Side-chain replacements in a minibinder against a Sorangium NUDIX hydrolase

The surface covered by the binder comprised an exposed β-strand and an adjacent helical face of a NUDIX hydrolase from Sorangium. The 80-residue binder paired its first strand with the target strand and laid side chains against nearby hydrophobic and charged residues. All structures and binding effects were predicted rather than measured, and may be mistaken.

Target sequence: MRLIKSMAGWLLGYVDPREPLGSSLINALSRLPIHLAADAVCLRRNADSGALEVLLTQRGASAAGPGEWCCPGSVLSPGEQPEHVLHRVGMTISDFTFVGDYFSAAARGWMLSRVHQAKLAEVPATGAWWPVEQLPNNLVPKHRELVIPMAVKAFHAQRAKRSQKVASAPLT

Starting binder sequence: SIERENFDLLSDALEAIKAKYPDVAGMDLEIISNGDGTFFYLTFLDKDGKMRLAEVAADASEEEARAAAAEFLALVEEHN

Structure prediction before any mutation:
């Protein structure tokens, strides 16, 4: 046990972290640390229908679920903040609110995703807006069942607090 | 702690169910912490690719955690 970990640590010391690690090394390392990620549930009201909509992007051909829709999100790189995830996908944020943490144990190891509800300042060039009540059938199941509902619940709770605050505003 | 005991209980139950149903996809134990508290979810993908889940608060009683595991097993047997 100790000998194997010492040898692995020594060999890893020669790996240049500025270069691509390659799929073999990434797969071997994925089991060991807890991964830190961020997901953004970008919400808007459709001006014509009044429906609450979420921004989804499609996963690329080389992703684990090619063509599946998902919320914008990624594993954080050193020095990144959660809102940086949206910047990497070309999105300008006008509001960004932490909703909750999502821990997942999977074949690649443990992941902590920090889930946020977001408003965009500009219509993004990529992705598509979907009504939260008519999400695509090929949406990543965890986003459909856990991530999006958590953010929508928080969004509605935030509107309720805003309504209470307006109702208690100064006289006149 | 109670949360660790419940996590271990659910993790053990999940492994037993995986052994009984090795072909069922997406069997996972998930943890969500938000303004409502911390919750454990046992999940799987049914034959149509829909995610099914059983929820329990992380600080629930042992009885409630065992009930969530039983609910999950029933969902696996019903929808697989």
């Amino acid at each position: 046990m100790r000998l194997i970990k010492s040898m692995a640590g020594w060999l890893l010391g020669y790996v240049d972290p500025r270069e691509p690690l390659g799929s073999s090394l990434i797969n071997a390392l994925s089991r060991l640390p807890i991964h830190l990620a961020a997901d953004a549930v970008c919400l808007r009201r459709n001006a014509d229908s009044g429906a609450l909509e979420v921004l989804l992007t499609q996963r690329g051909a080389s992703a684990a679920g090619p063509g599946e829709w998902c919320c914008p999100g990624s594993v954080l790189s050193p020095g990144e903040q959660p809102e940086h995830v949206l910047h990497r996908v070309g999105m300008t944020i006008s509001d960004f609110t932490f909703v909750g943490d999502y821990f997942s144990a999977a074949a690649r190891g443990w992941m902590l995703s920090r889930v946020h509800q977001a408003k965009l300042a500009e219509v993004p060039a990529t992705g598509a807006w979907w009504p939260v009540e008519q999400l695509p059938n090929n949406l990543v199941p965890k986003h459909r069942e856990l991530v999006i509902p958590m953010a929508v619940k928080a969004f509605h709770a935030q509107r309720a607090k805003r309504s209470q605050k307006v109702a208690s505003a100064p006289l006149t | 702690s109670i949360e660790r005991e419940n996590f271990d209980l659910l993790s053990d139950a999940l492994e037993a169910i995986k052994a009984k149903y090795p072909d069922v996809a997406g069997m996972d134990l998930e943890i969500i912490s938000n303004g409502d508290g911390t919750f454990f979810y046992l999940t799987f993908l049914d034959k149509d690719g829909k995610m099914r889940l059983a929820e329990v608060a992380a600080d629930a009683s042992e009885e409630e955690a065992r009930a969530a595991a039983a609910e999950f097993l029933a969902l696996v047997e019903e929808h697989n």

Each candidate was made from, and compared with, the parent sequence, meaning the best design up to that point. All replacements were in the binder.

The first candidate was E30W/M51N. Binder Glu30, in the first strand, lay against target Tyr102 and Leu146, hydrogen-bonded to Ser104 and formed a salt bridge with Lys142. Binder Met51, in the third strand, covered target Pro141, Lys142, Glu145 and Leu146. Put simply, the pair was predicted to make the binder stick less tightly. No reliable pose emerged, and losing either the charge pair or the hydrophobic cover could have been responsible.

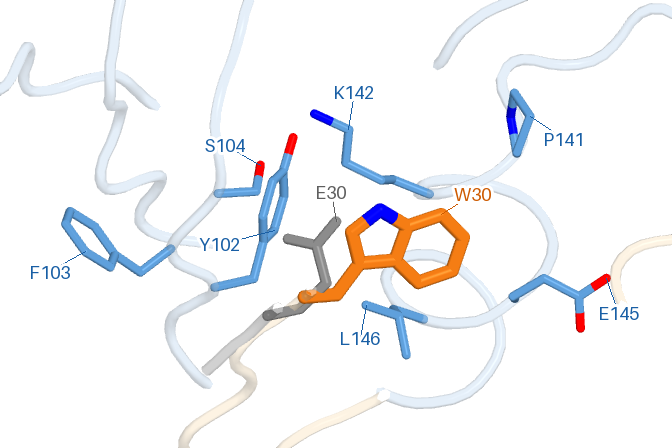
E30W near target Tyr102, Ser104, Lys142 and Leu146, with the old side chain gray, the new one orange and target residues blue. Here and below, any dashes link polar atoms that lie close in one sampled model; only those that persist from model to model count as bonds in the text.

E30Q/E55R removed the charge that Glu30 offered target Lys142 and reversed that of Glu55, a third-strand residue without stable target contact. As far as predicted binding went, this was detrimental. The binder could not be placed with confidence, and neither replacement could be singled out.

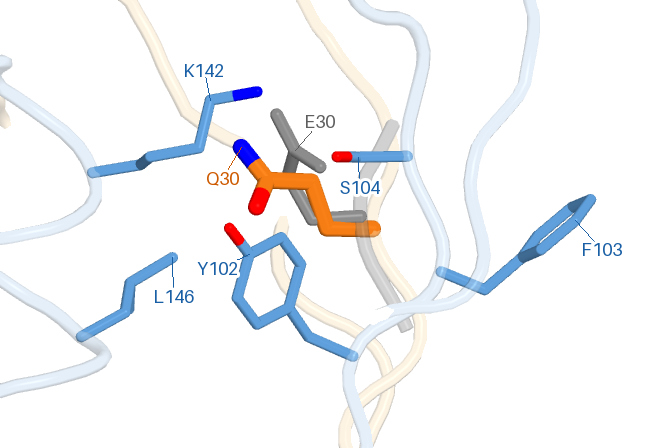
E30Q beside target Tyr102, Ser104, Lys142 and Leu146.

F7L altered the first helix, where Phe7 rested on target Trp110. Computed affinity roughly matched that of the parent sequence, which was retained. Leu7 made no persistent contact, suggesting that the aromatic pairing contributed little.

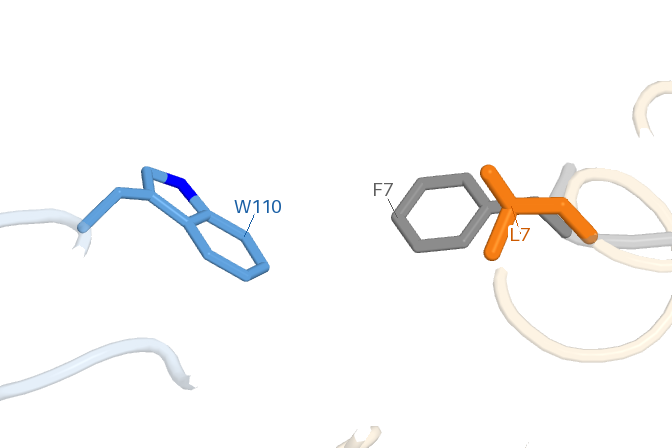
F7L beside target Trp110.

F7Y/L45F/M51I changed Phe7 at target Trp110, second-strand Leu45 at target Pro141, and Met51 over the helical face. In short, the binder was predicted to stick far less tightly. It had no dependable pose, although a larger ring and a branched side chain may have fitted poorly around Pro141.

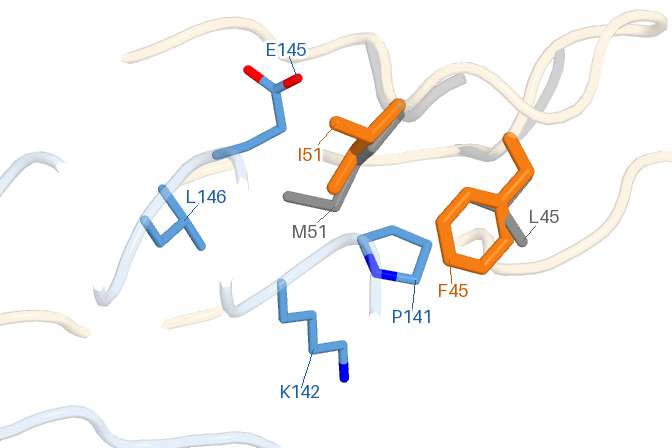
M51I and L45F laid onto the parent pose, with target Pro141, Lys142, Glu145 and Leu146.

E30N put a shorter, neutral amide in place of the glutamate linking target Ser104 and Lys142. For predicted binding this was beneficial, and the candidate became the parent sequence. Asn30 hydrogen-bonded to Lys142 and lay against Ser104 and Leu146, while binder Ile32 lost contact with Leu146. A shorter polar group may have suited the space between the target's strand and helix.

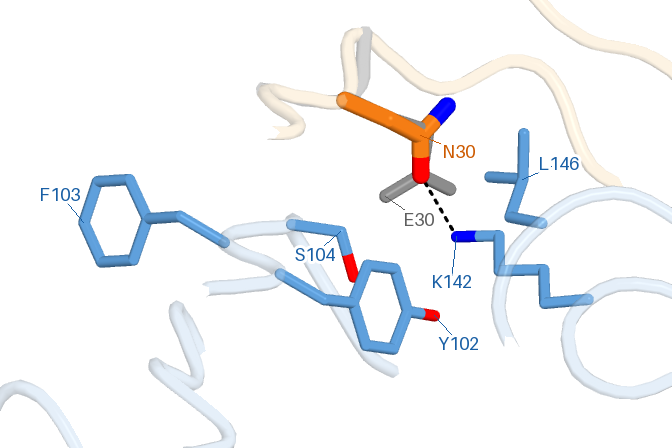
E30N among target Tyr102, Ser104, Lys142 and Leu146.

D36I replaced a loop aspartate that formed a salt bridge with target Lys153. Modelled affinity decreased relative to the parent sequence. Ile36 only grazed the lysine, so the charge pair was apparently lost without useful hydrophobic contact in return.

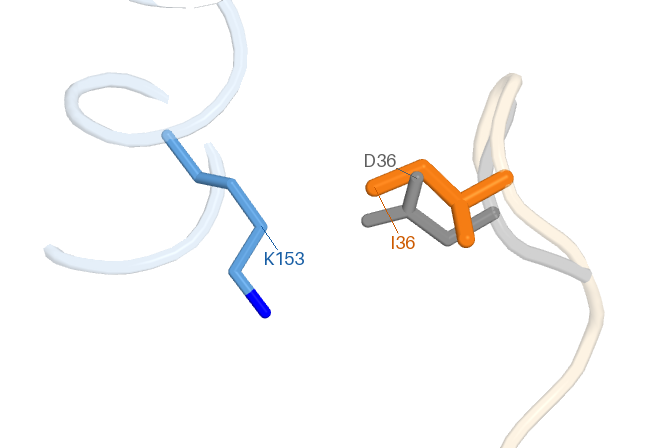
D36I beside target Lys153.

M51Y/L53T changed two third-strand residues: Met51, then against target Pro141, Lys142 and Glu145, and Leu53, which brushed target Glu145 and Leu146. Put simply, the binder was expected to hold far less tightly. No reliable pose was found. A rigid tyrosine might follow the helical surface less well than flexible methionine, but the threonine could also have contributed.

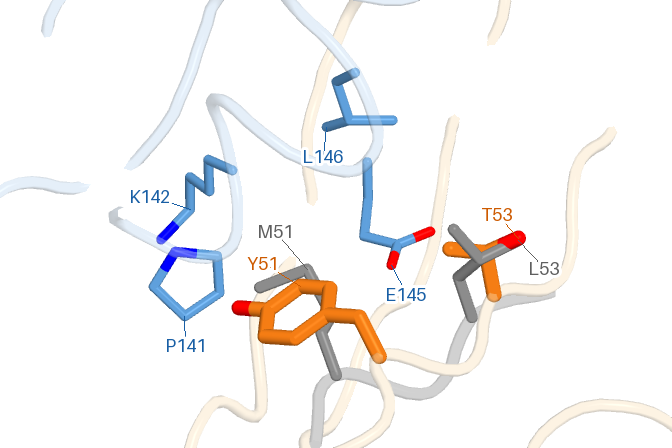
M51Y/L53T facing target Pro141, Lys142, Glu145 and Leu146.

I31V shortened a first-strand residue that leaned on target Phe103 and shared a backbone hydrogen bond with it. As far as computed binding went, the replacement was about neutral, and Ile31 was kept. Val31 preserved both interactions, so the extra methyl group appeared dispensable.

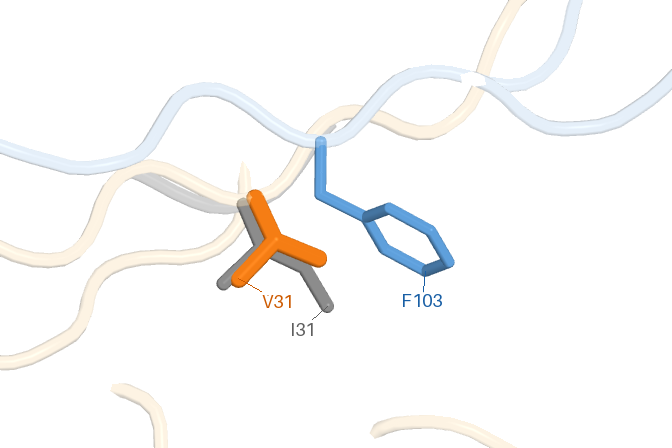
I31V beside target Phe103.

D28N/L53F neutralized first-strand Asp28, a salt-bridge partner of target Lys142, and enlarged Leu53 at the fringe of target Glu145 and Leu146. Predicted affinity fell below that of the parent sequence. Asn28 bonded instead to the backbone of target Ala105, and Phe53 stayed peripheral. Binder Asn30 left Lys142 and Leu146 for target Tyr102, Ile32 regained Leu146, and Phe7 lost target Trp110. Releasing Lys142 was a plausible cause, though the two replacements were not separated.

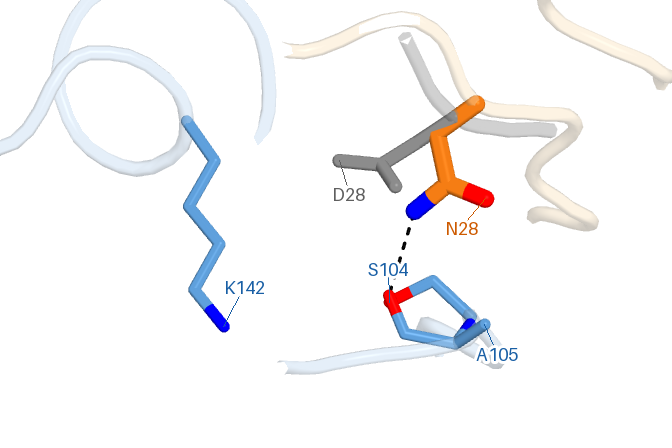
D28N near target Ser104, Ala105 and Lys142.

N30F introduced a ring where Asn30 had bonded to target Lys142 and touched Ser104 and Leu146. Simply stated, the binder was predicted to stick less tightly. Phe30 contacted all three plus Tyr102, and binder Ile32 regained Leu146, but Asp28 lost its salt bridge. The added packing evidently did not repay the loss of polar partners for Lys142.

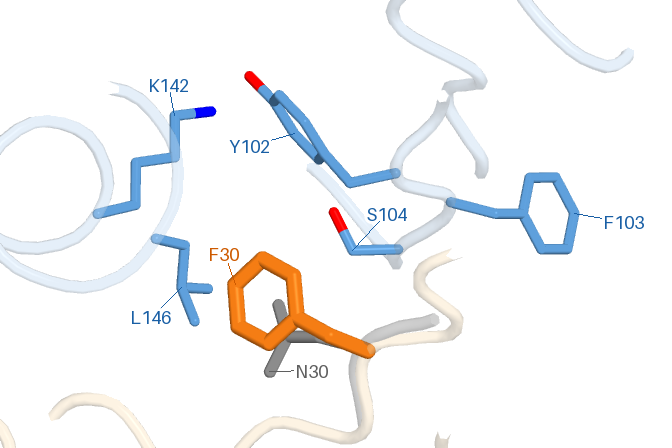
N30F among target Tyr102, Ser104, Lys142 and Leu146.

D28V exchanged the aspartate paired with target Lys142 for a small hydrophobic residue. In terms of modelled binding, this was detrimental. Val28 scarcely reached target Ser104 and Ala105. Among other shifts, binder Asn30 again left Lys142 for Tyr102, and binder Asn34 lost target Met150. As with D28N/L53F, the pattern suggested that Asp28 helped hold the lysine within reach of position 30.

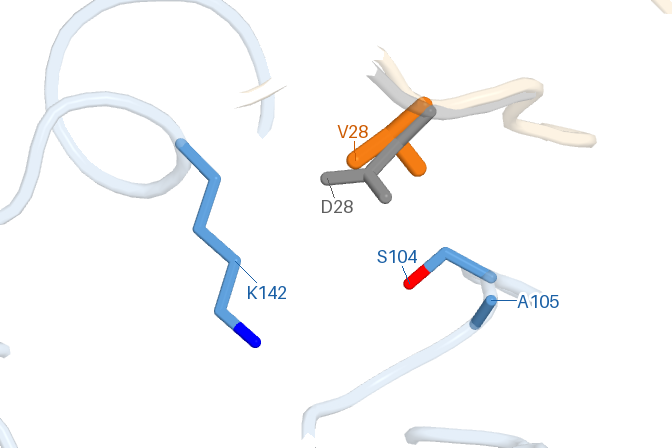
D28V near target Ser104, Ala105 and Lys142.

G26E/N34T changed a loop glycine with no lasting target contact and a first-strand asparagine that rested on target Met150. Computed affinity increased, and both replacements joined E30N in the parent sequence. Glu26 made no stable contact, Thr34 only skimmed target Val99, Gly100 and Met150, and binder Ile32 regained target Leu146. These contacts did not clearly explain the gain; threonine's preference for strands or a less flexible loop may have helped.

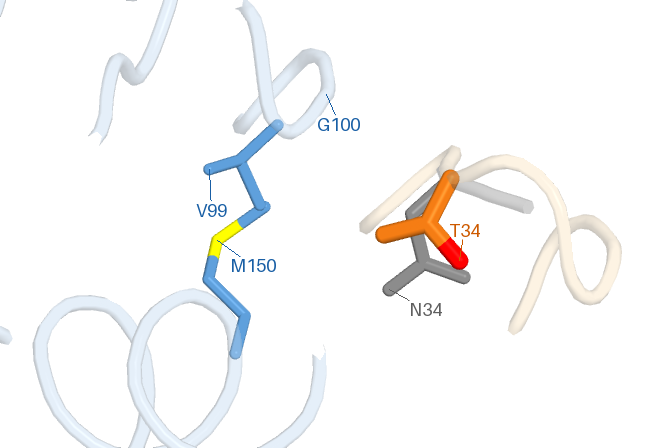
N34T near target Val99, Gly100 and Met150.

A25P replaced a loop alanine that did not engage the target. Put simply, the binder was predicted to stick much as before, and the parent sequence stood. Pro25 was likewise uninvolved, and the loop seemed to tolerate its rigidity.

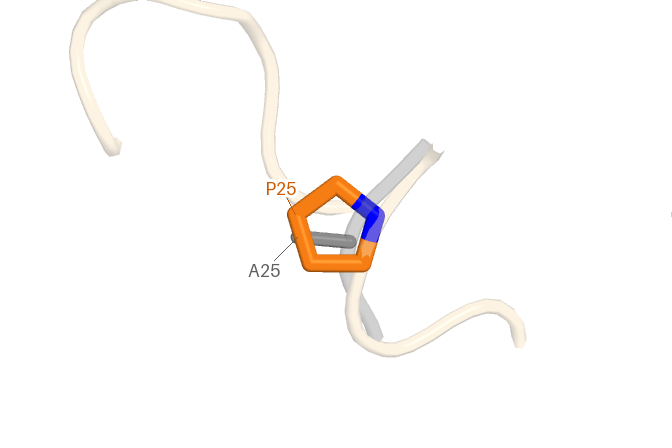
A25P, with no target residue near enough to be drawn.

D28A/N30L/L45F changed Asp28 at target Lys142, Leu45 at target Pro141, and Asn30, which by then bonded to target Ser104 and Lys142 and lay against Tyr102 and Leu146. As far as predicted binding went, the combination was severely detrimental. No trustworthy pose resulted. Removing both polar partners of Lys142 was a likely factor, although L45F had also appeared in an earlier large loss.

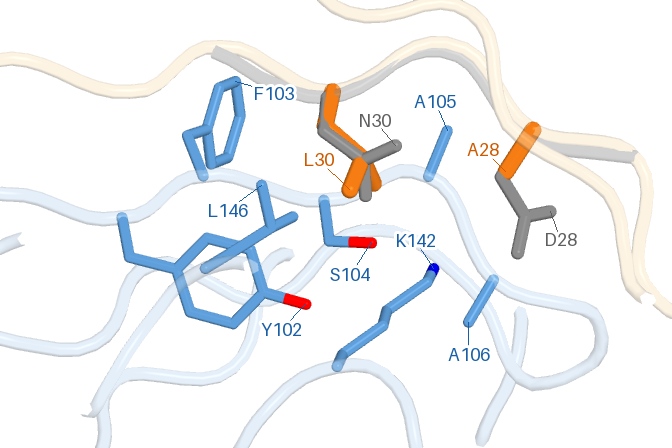
N30L and D28A laid onto the parent pose, near target Tyr102, Ser104, Lys142 and Leu146.

D28I/M51K replaced the aspartate paired with target Lys142 and the methionine covering Pro141, Lys142 and Glu145. Modelled affinity dropped far below that of the parent sequence. The binder's placement was uncertain, but removing an acid and adding a positive charge near Lys142 could have turned attraction into repulsion.

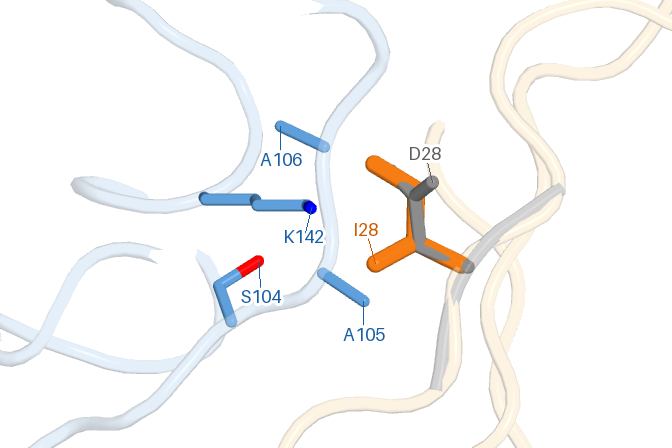
D28I laid onto the parent pose, near target Ser104, Ala105, Ala106 and Lys142.

A25P/N30D/E77K placed an acid at position 30, where asparagine had bonded to target Ser104 and Lys142. Neither Ala25 nor second-helix Glu77 had regular target contact. In short, the binder was predicted to stick more tightly, and all three replacements were kept. Asp30 formed a salt bridge with Lys142, hydrogen-bonded to target Tyr102 and the Ala105 backbone, and lay against Tyr102 and Ser104. Pro25 and Lys77 stayed out of the interface. Aspartate, combining short reach with negative charge, was the likeliest contributor, since A25P alone had been neutral, but an effect of E77K could not be excluded.

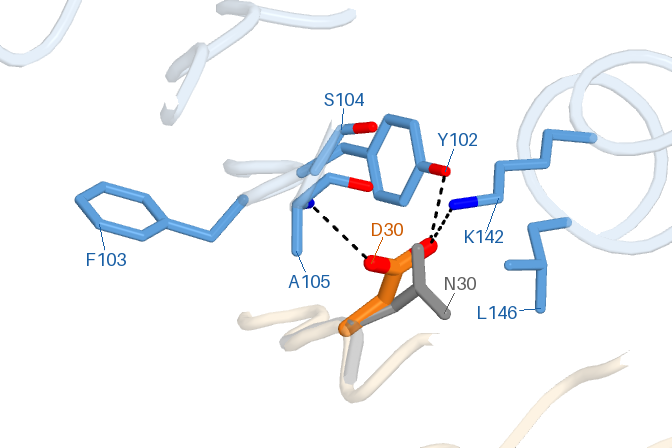
N30D among target Tyr102, Ser104, Ala105 and Lys142.

The best design overall carried A25P/G26E/N30D/N34T/E77K. It was predicted to bind far better than the starting design, with a confidently modelled interface.

Final binder sequence: SIERENFDLLSDALEAIKAKYPDVPEMDLDIISTGDGTFFYLTFLDKDGKMRLAEVAADASEEEARAAAAEFLALVKEHN

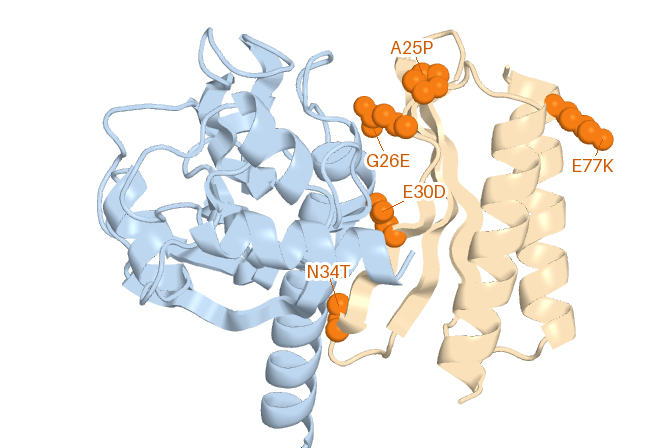
The final complex, with the target pale blue, the binder pale orange and side chains that differ from the start as orange spheres.

Taken together, the predictions favored acidic partners for the target's lysines: binder Asp28 and Asp30 for Lys142, and Asp36 for Lys153. Position 30 fared best with a short polar side chain. Binder positions 31 and 33 paired through the backbone with target Phe103 and Asp101, with isoleucine or valine serving at 31. Hydrophobic cover came from binder Ile32 on target Tyr102, Leu146 and Met150, Tyr41 on Leu146, and Leu45 and Met51 around Pro141. Ile32 and Tyr41 were never varied, while position 7 accepted leucine in place of its ring. The predictions argued against removing the acids at 28 or 36 and against bulky hydrophobic residues at 30. They also favored retaining Leu45 and Met51, although these were only ever replaced alongside other residues.